Side-chain replacements in a minibinder against a putative pterin-4-alpha-carbinolamine dehydratase

The binder covers a mostly helical surface of this putative pterin-4-alpha-carbinolamine dehydratase, where a nonpolar patch lies among charged side chains and beside the C-terminal tail. All structures and outcomes here are model predictions, and experiments might show something different.

Target: MTALSQMKCTACLGGEPVLTDGEIADLSKQVQSWSVVEKEKGIKAIQRTFRFKDFVGALAFTNMLGELAESEGHHPAILTEWGKVTVTWWTHKIKGLHKNDFIMAAKTDRLYVQ

Starting binder, 85 residues: NNEDYDKKIIKLNQRAKKLQVDAYAAAKSGGFKDSKILKRFRKELKDLKKLFKKMRKAPGISKEMKIILKLIEKALKEIEKILPH

Predicted structure:
């Protein structure tokens, strides 16, 4: 089975269905530190908080993630605070979760080194 | 293997960003008038540049890690601009 972190995001065409709960459960096996949350009314997302010793570390992580997101053409919400970064992935075009969100979560995890 | 390189590249970025922030603060505060402080920064910059060159030449570097290497290169160039010569 190919690791999500090694996959490339695909173009998300309008009209694609959101992932089913079964698909989410299966993909979540590779990103077990991420939680399914409701980003807005009826819009599922996945979210993880990353911890750091200071703001410089949090900001360095944020900048790496920003460059990765731009390179893949898929972008998260990033909340950077002193000592922590909260990252939220969802696909706006379909108002919910797409496989790309799990690919990006797996790639996000690879950027985190304590 | 690739996982080992990834961790080294990410840690190198963390060190480079930390040095950049610290160099800016030291320059702003007049800290580089102290020759011991300046020598310490120059040594760390030299060490980071050596590691960067090694990582850039490593085989099998992923697209994602090449992006991070560009961030490291930018940080190192900015540190060179901050340090007095």
């Amino acid at each position: 089975m190919t690791a999500l972190s090694q996959m490339k995001c695909t173009a998300c065409l309008g009209g694609e269905p959101v992932l089913t709960d079964g698909e989410i459960a299966d993909l979540s096996k590779q990103v077990q530190s991420w939680s399914v949350v409701e980003k807005e009314k009826g819009i599922k997302a996945i979210q993880r908080t990353f911890r750091f010793k200071d703001f410089v570390g949090a900001l360095a992580f944020t900048n790496m993630l920003g460059e990765l997101a731009e390179s893949e053409g898929h972008h998260p919400a990033i909340l950077t605070e002193w000592g922590k970064v909260t990252v939220t992935w969802w696909t706006h075009k379909i108002k919910g979760l797409h496989k790309n969100d799990f690919i990006m979560a797996a790639k996000t995890d690879r950027l985190y080194v304590q | 293997n690739n996982e080992d390189y990834d961790k080294k590249i990410i840690k190198l970025n963390q060190r480079a960003k930390k040095l950049q922030v610290d160099a800016y603060a030291a320059a702003k505060s007049g800290g580089f008038k102290d020759s011991k402080i300046l020598k310490r920064f120059r040594k760390e910059l030299k060490d980071l540049k050596k590691l960067f060159k090694k990582m850039r030449k490593a085989p099998g570097i992923s697209k994602e890690m090449k992006i991070i290497l560009k961030l490291i290169e930018k940080a190192l160039k900015e540190i060179e601009k901050i340090l007095p010569h």

The binder's first helix runs past target Val56, Ala60, Met64, Leu111 and Val113, while its third meets target Met64, Glu67 and Leu68. Each design is compared with the parent, the best sequence up to that point. Replacements always refer to the binder.

1. Lys7Leu/Ile67Leu/Leu71Val comes out far behind in the prediction. In the parent, binder Lys7 rests on target Val113, Ile67 on target Glu67, and Leu71 on target Met64 and Glu67. The new side chains are all hydrophobic, yet no reliable pose emerges, so shape may matter as well as greasiness.

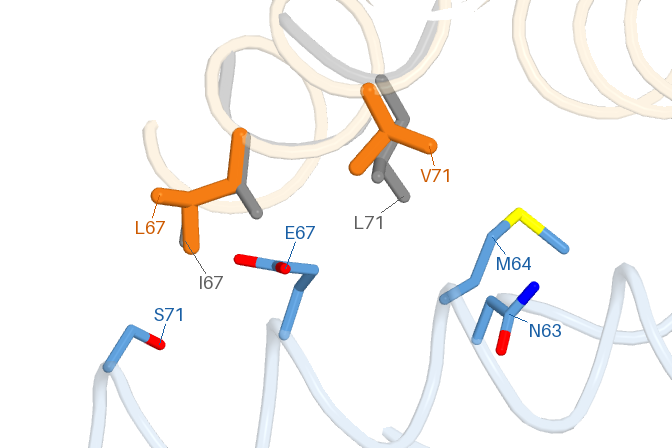
Leu71Val and Ile67Leu near target Asn63, Met64, Glu67 and Ser71, with old side chains gray, new ones orange and target residues blue. In every panel, a dashed line is a polar contact in that particular model; the text counts only contacts that most of the models share.

2. With Asp6Gln/Asn13Asp/Glu64Gln, predicted binding is sharply reduced. The parent's Asp6 and Glu64 form salt bridges with target Arg110 and Lys107, respectively, which neutral glutamines cannot keep. Asp13 also puts a charge where asparagine touched target Met64. Any of these could explain why the model cannot place the binder with confidence.

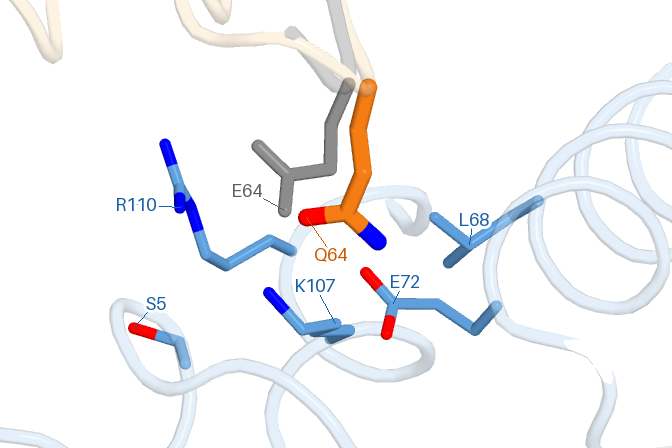
Glu64Gln, overlaid on the parent's pose, with target Leu68, Glu72, Lys107 and Arg110.

3. Gln14Lys/Ile67Lys falls far behind in the prediction. Binder Gln14 had hydrogen-bonded to the backbone of target Val113, and lysine has a different reach and cannot accept a hydrogen bond. Lys67 might seem a natural partner for target Glu67, but there is no dependable pose to support that pairing.

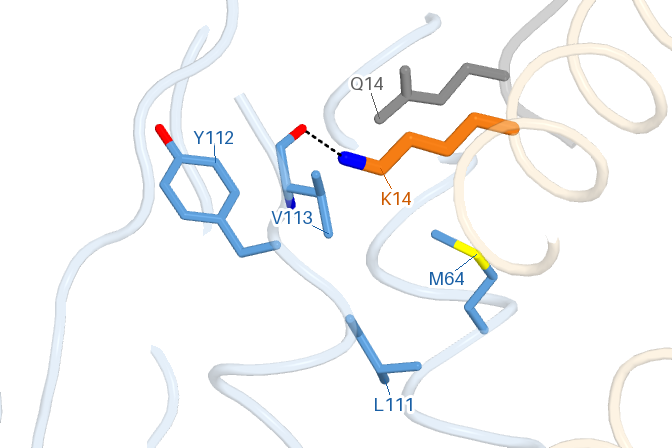
Gln14Lys near target Met64, Leu111, Tyr112 and Val113.

4. Predicted binding drops steeply for Ser62Glu/Ile67His/Leu71Phe. The binder's loop residue Ser62 had no steady contact, whereas Ile67 and Leu71 both lay against target Glu67. Two rigid rings may fit poorly there, though the new pose is too uncertain to tell.

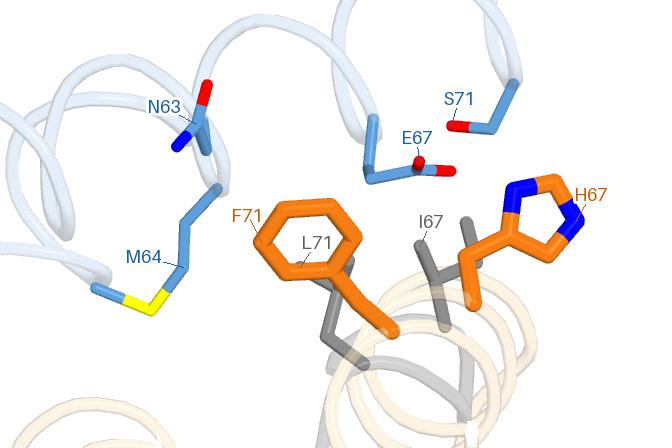
Leu71Phe and Ile67His beside target Asn63, Met64, Glu67 and Ser71.

5. Lys11Arg/Asn13Tyr comes out far ahead in the prediction and becomes the parent. Binder Arg11 touches target Val113, just as lysine did. Where Asn13 reached only target Met64, Tyr13 also covers Ala60 and hydrogen-bonds to Asn63. A broad ring with a polar tip suits this partly nonpolar surface and is the likelier source of the gain, although neither replacement is tested alone.

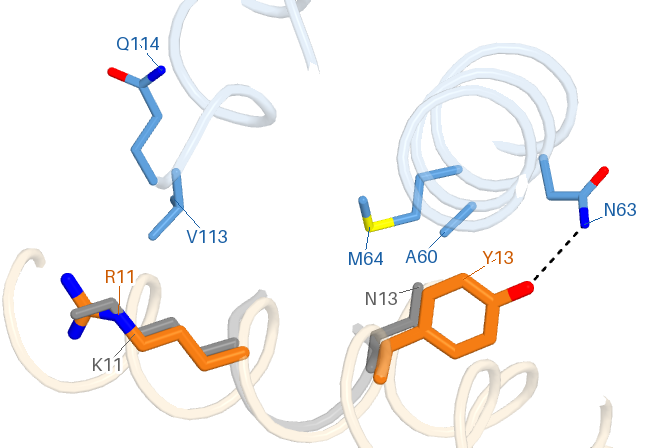
Asn13Tyr and Lys11Arg with target Ala60, Asn63, Met64, Val113 and Gln114.

6. For Lys17Ser/Lys18Met/Ile68Trp, predicted binding is greatly reduced. In the parent's first helix, Lys17 leans on target Ala60 and Lys18 only grazes Val56. Its Ile68 sits against target Met64, where tryptophan may be too bulky, but the lack of a credible pose leaves that a guess.

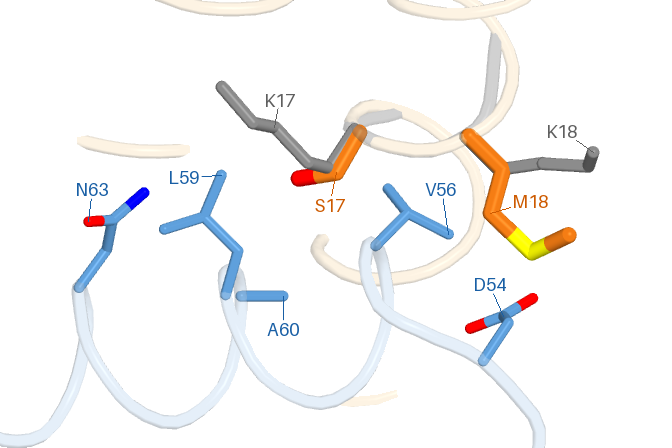
Lys17Ser and Lys18Met, overlaid on the parent's pose, near target Asp54, Val56, Leu59, Ala60 and Asn63.

7. The prediction puts Ile10Val/Lys18Glu/Ile68Ala far behind. Binder Ile10 had nestled among target Met64, Leu111 and Val113, with Ile68 also touching Met64. Trimming both probably leaves this hydrophobic patch underfilled, and Glu18 reverses a charge at its edge. The binder no longer settles into a clear position.

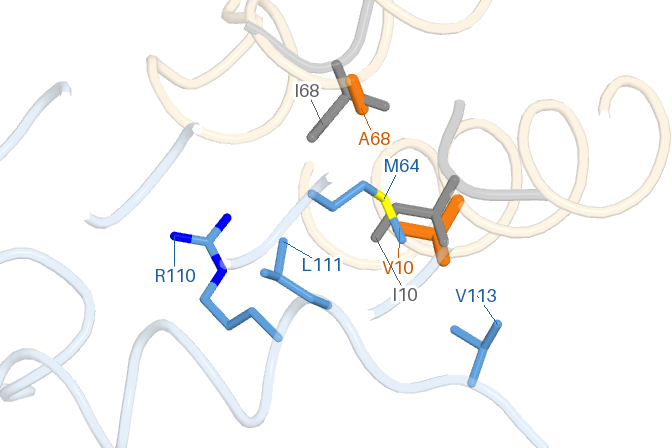
Ile10Val and Ile68Ala with target Met64, Arg110, Leu111 and Val113.

8. Lys7Ile/Leu71Phe also trails by a wide margin in the prediction. It puts a branched side chain where lysine met target Val113, and a ring where leucine met target Met64 and Glu67. As in design 4, Phe71 accompanies an unreliable pose, which casts suspicion on the ring without isolating it.

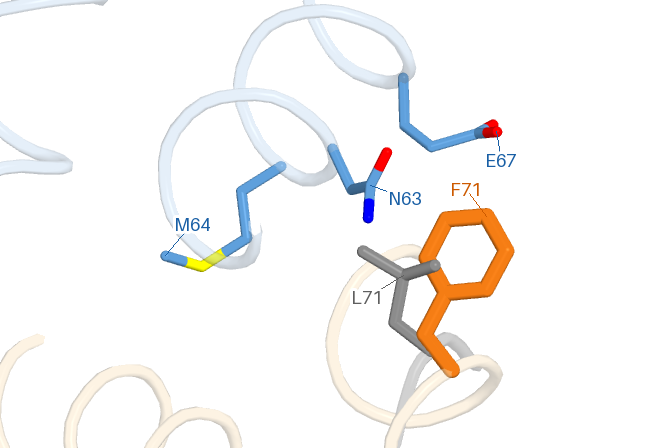
Leu71Phe next to target Asn63, Met64 and Glu67.

9. Ile10Leu/Tyr13Leu leaves predicted binding much reduced. Leu10 keeps isoleucine's volume but branches differently against target Met64, Leu111 and Val113. Leu13 lacks both the ring that covered target Ala60 and Met64 and the hydroxyl available to Asn63. With no trustworthy pose, a poorer fit at either site is plausible.

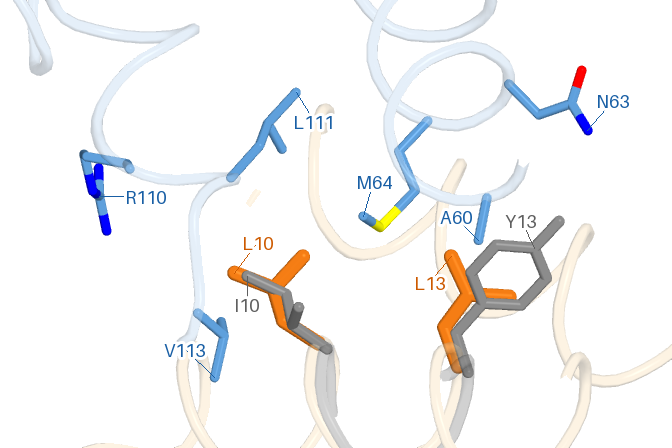
Ile10Leu and Tyr13Leu among target Ala60, Asn63, Met64, Arg110, Leu111 and Val113.

10. With Lys17Ala/Asp22Lys/Leu71Met, predicted binding is improved, and all three pass into the new parent. Binder Met71 keeps leucine's contacts with target Met64 and Glu67 and adds Asn63, perhaps because an unbranched chain follows the surface more easily. Ala17 only brushes target Ala60, and position 22 has no steady contact before or after. Binder Tyr13 loses its hydrogen bond to target Asn63, so that bond appears dispensable. The credit cannot be assigned to one replacement.

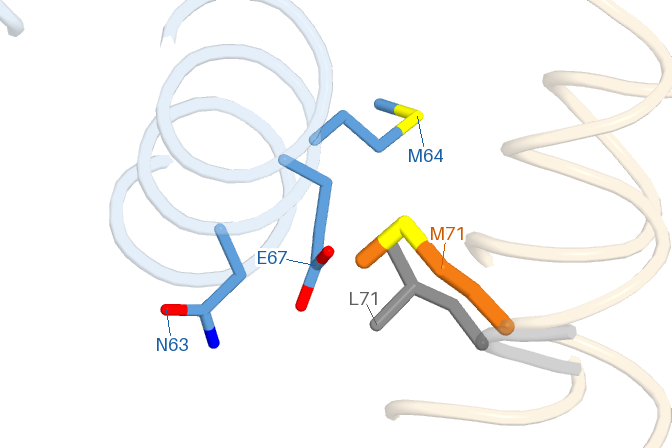
Leu71Met against target Asn63, Met64 and Glu67.

11. Tyr13His/Lys18Ile lands far behind in the prediction. Binder His13 still touches target Ala60 and Met64, and Ile18 skims target Val56 while losing lysine's faint contact with Asp54. These small shifts hardly explain the drop, though histidine's smaller, more polar ring may cover the patch less well.

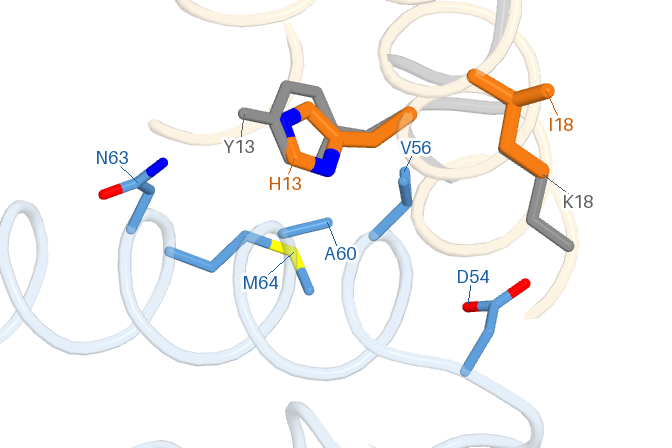
Tyr13His and Lys18Ile near target Asp54, Val56, Ala60, Asn63 and Met64.

12. Predicted binding is heavily reduced by Val21Tyr/Ser62Leu/Ile68Phe. Binder position 21 stays on target Val56, position 62 stays marginal at target Arg110, and Phe68 adds target Leu111 to its Met64 contact. Elsewhere, binder Glu64 leaves target Leu68, and binder Lys63 moves away from the like-charged target Lys8. The extra bulk may be nudging the third helix out of place.

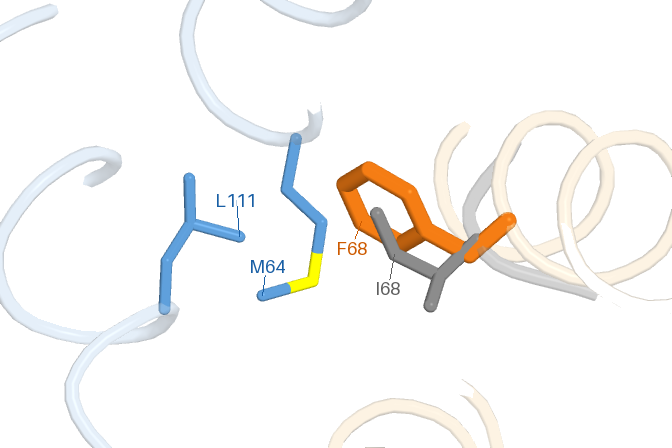
Ile68Phe with target Met64 and Leu111.

13. Gln20Glu/Asp47Glu leaves predicted binding essentially unchanged, and the parent is kept. These positions, in the binder's first and second helices, make no lasting target contact with either side chain, which probably explains the indifference.

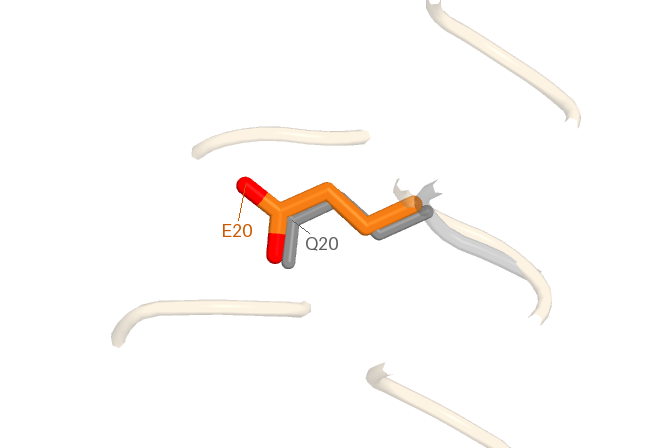
Gln20Glu, with no target residue close enough to be drawn.

14. Lys7Tyr/Arg11Ser comes out behind in the prediction. Binder Tyr7 maintains the contact with target Val113, but short Ser11 scarcely reaches that residue, which may be the cost of losing arginine's long aliphatic stem. Binder Gln14 also shifts its hydrogen bond from the backbone of target Val113 to that of Gly57.

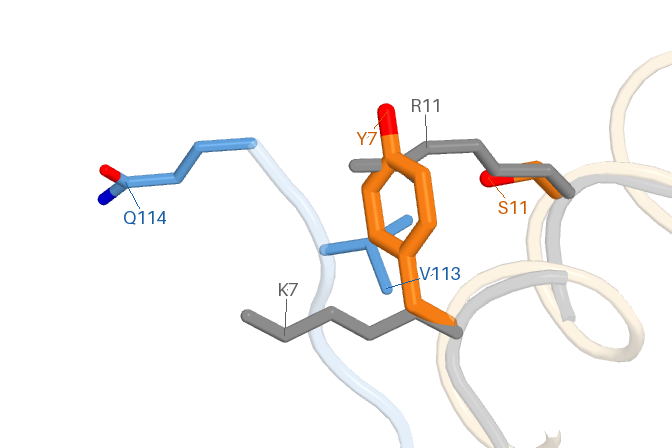
Lys7Tyr and Arg11Ser beside target Val113 and Gln114.

15. For Asp4Ser/Tyr13Asn/Ile67Ala, the prediction shows a large reduction in binding. Binder position 4 remains without a steady contact. Asn13 keeps target Met64 but gives up Ala60, Ala67 nearly loses target Glu67, and binder Glu64 parts from target Leu68. Thinner coverage by both helices is the likely cause.

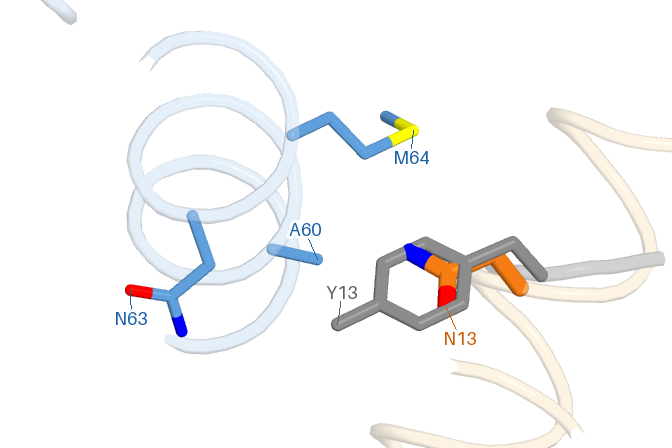
Tyr13Asn near target Ala60, Asn63 and Met64.

16. Val21Asp/Met71Arg ends up far behind in the prediction. Binder Arg71 keeps target Asn63 and forms a salt bridge with Glu67, but lets go of Met64, while Asp21 sets a charge against nonpolar target Val56. Binder Glu3 gains a salt bridge with target Arg110, and binder Lys63 again leaves target Lys8. The better charge pairing apparently cannot repay the lost hydrophobic contact.

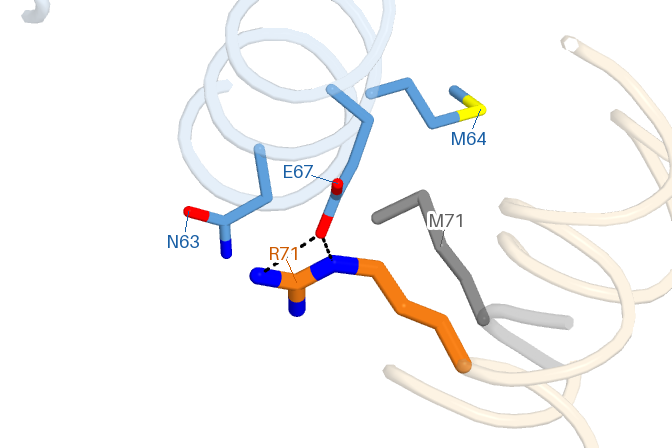
Met71Arg with target Asn63, Met64 and Glu67.

The best sequence overall is design 10, carrying Lys11Arg/Asn13Tyr/Lys17Ala/Asp22Lys/Leu71Met. Its predicted binding is greatly improved over the start, and its modelled interface is confident.

Final binder: NNEDYDKKIIRLYQRAAKLQVKAYAAAKSGGFKDSKILKRFRKELKDLKKLFKKMRKAPGISKEMKIILKMIEKALKEIEKILPH

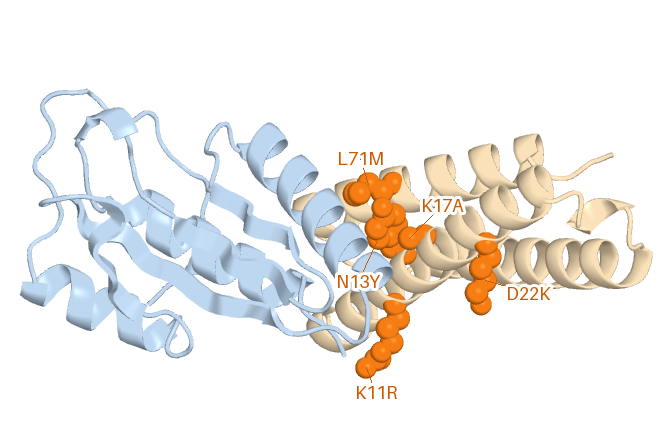
The final complex, with the target pale blue, the binder pale orange and side chains that differ from the start as orange spheres.

The predictions favor close, mostly hydrophobic coverage of target Met64 and its neighbors, though every design changes several residues, so individual preferences are inferred. On the binder, that means isoleucine at 10 and 68, tyrosine at 13 spanning target Ala60 and Met64, and flexible methionine at 71. Binder Ile67 lies along target Glu67, and Val21 covers target Val56. Around target Val113, the favored arrangement has long side chains at binder positions 7 and 11, with Gln14 bonding to the target backbone. Binder Asp6 and Glu64 supply acidic partners for target Arg110 and Lys107.

The predictions disfavor shrinking the central side chains, putting aromatic rings at binder positions 68 or 71, and trading nonpolar contact for charge at 21 and 71, even when a salt bridge results.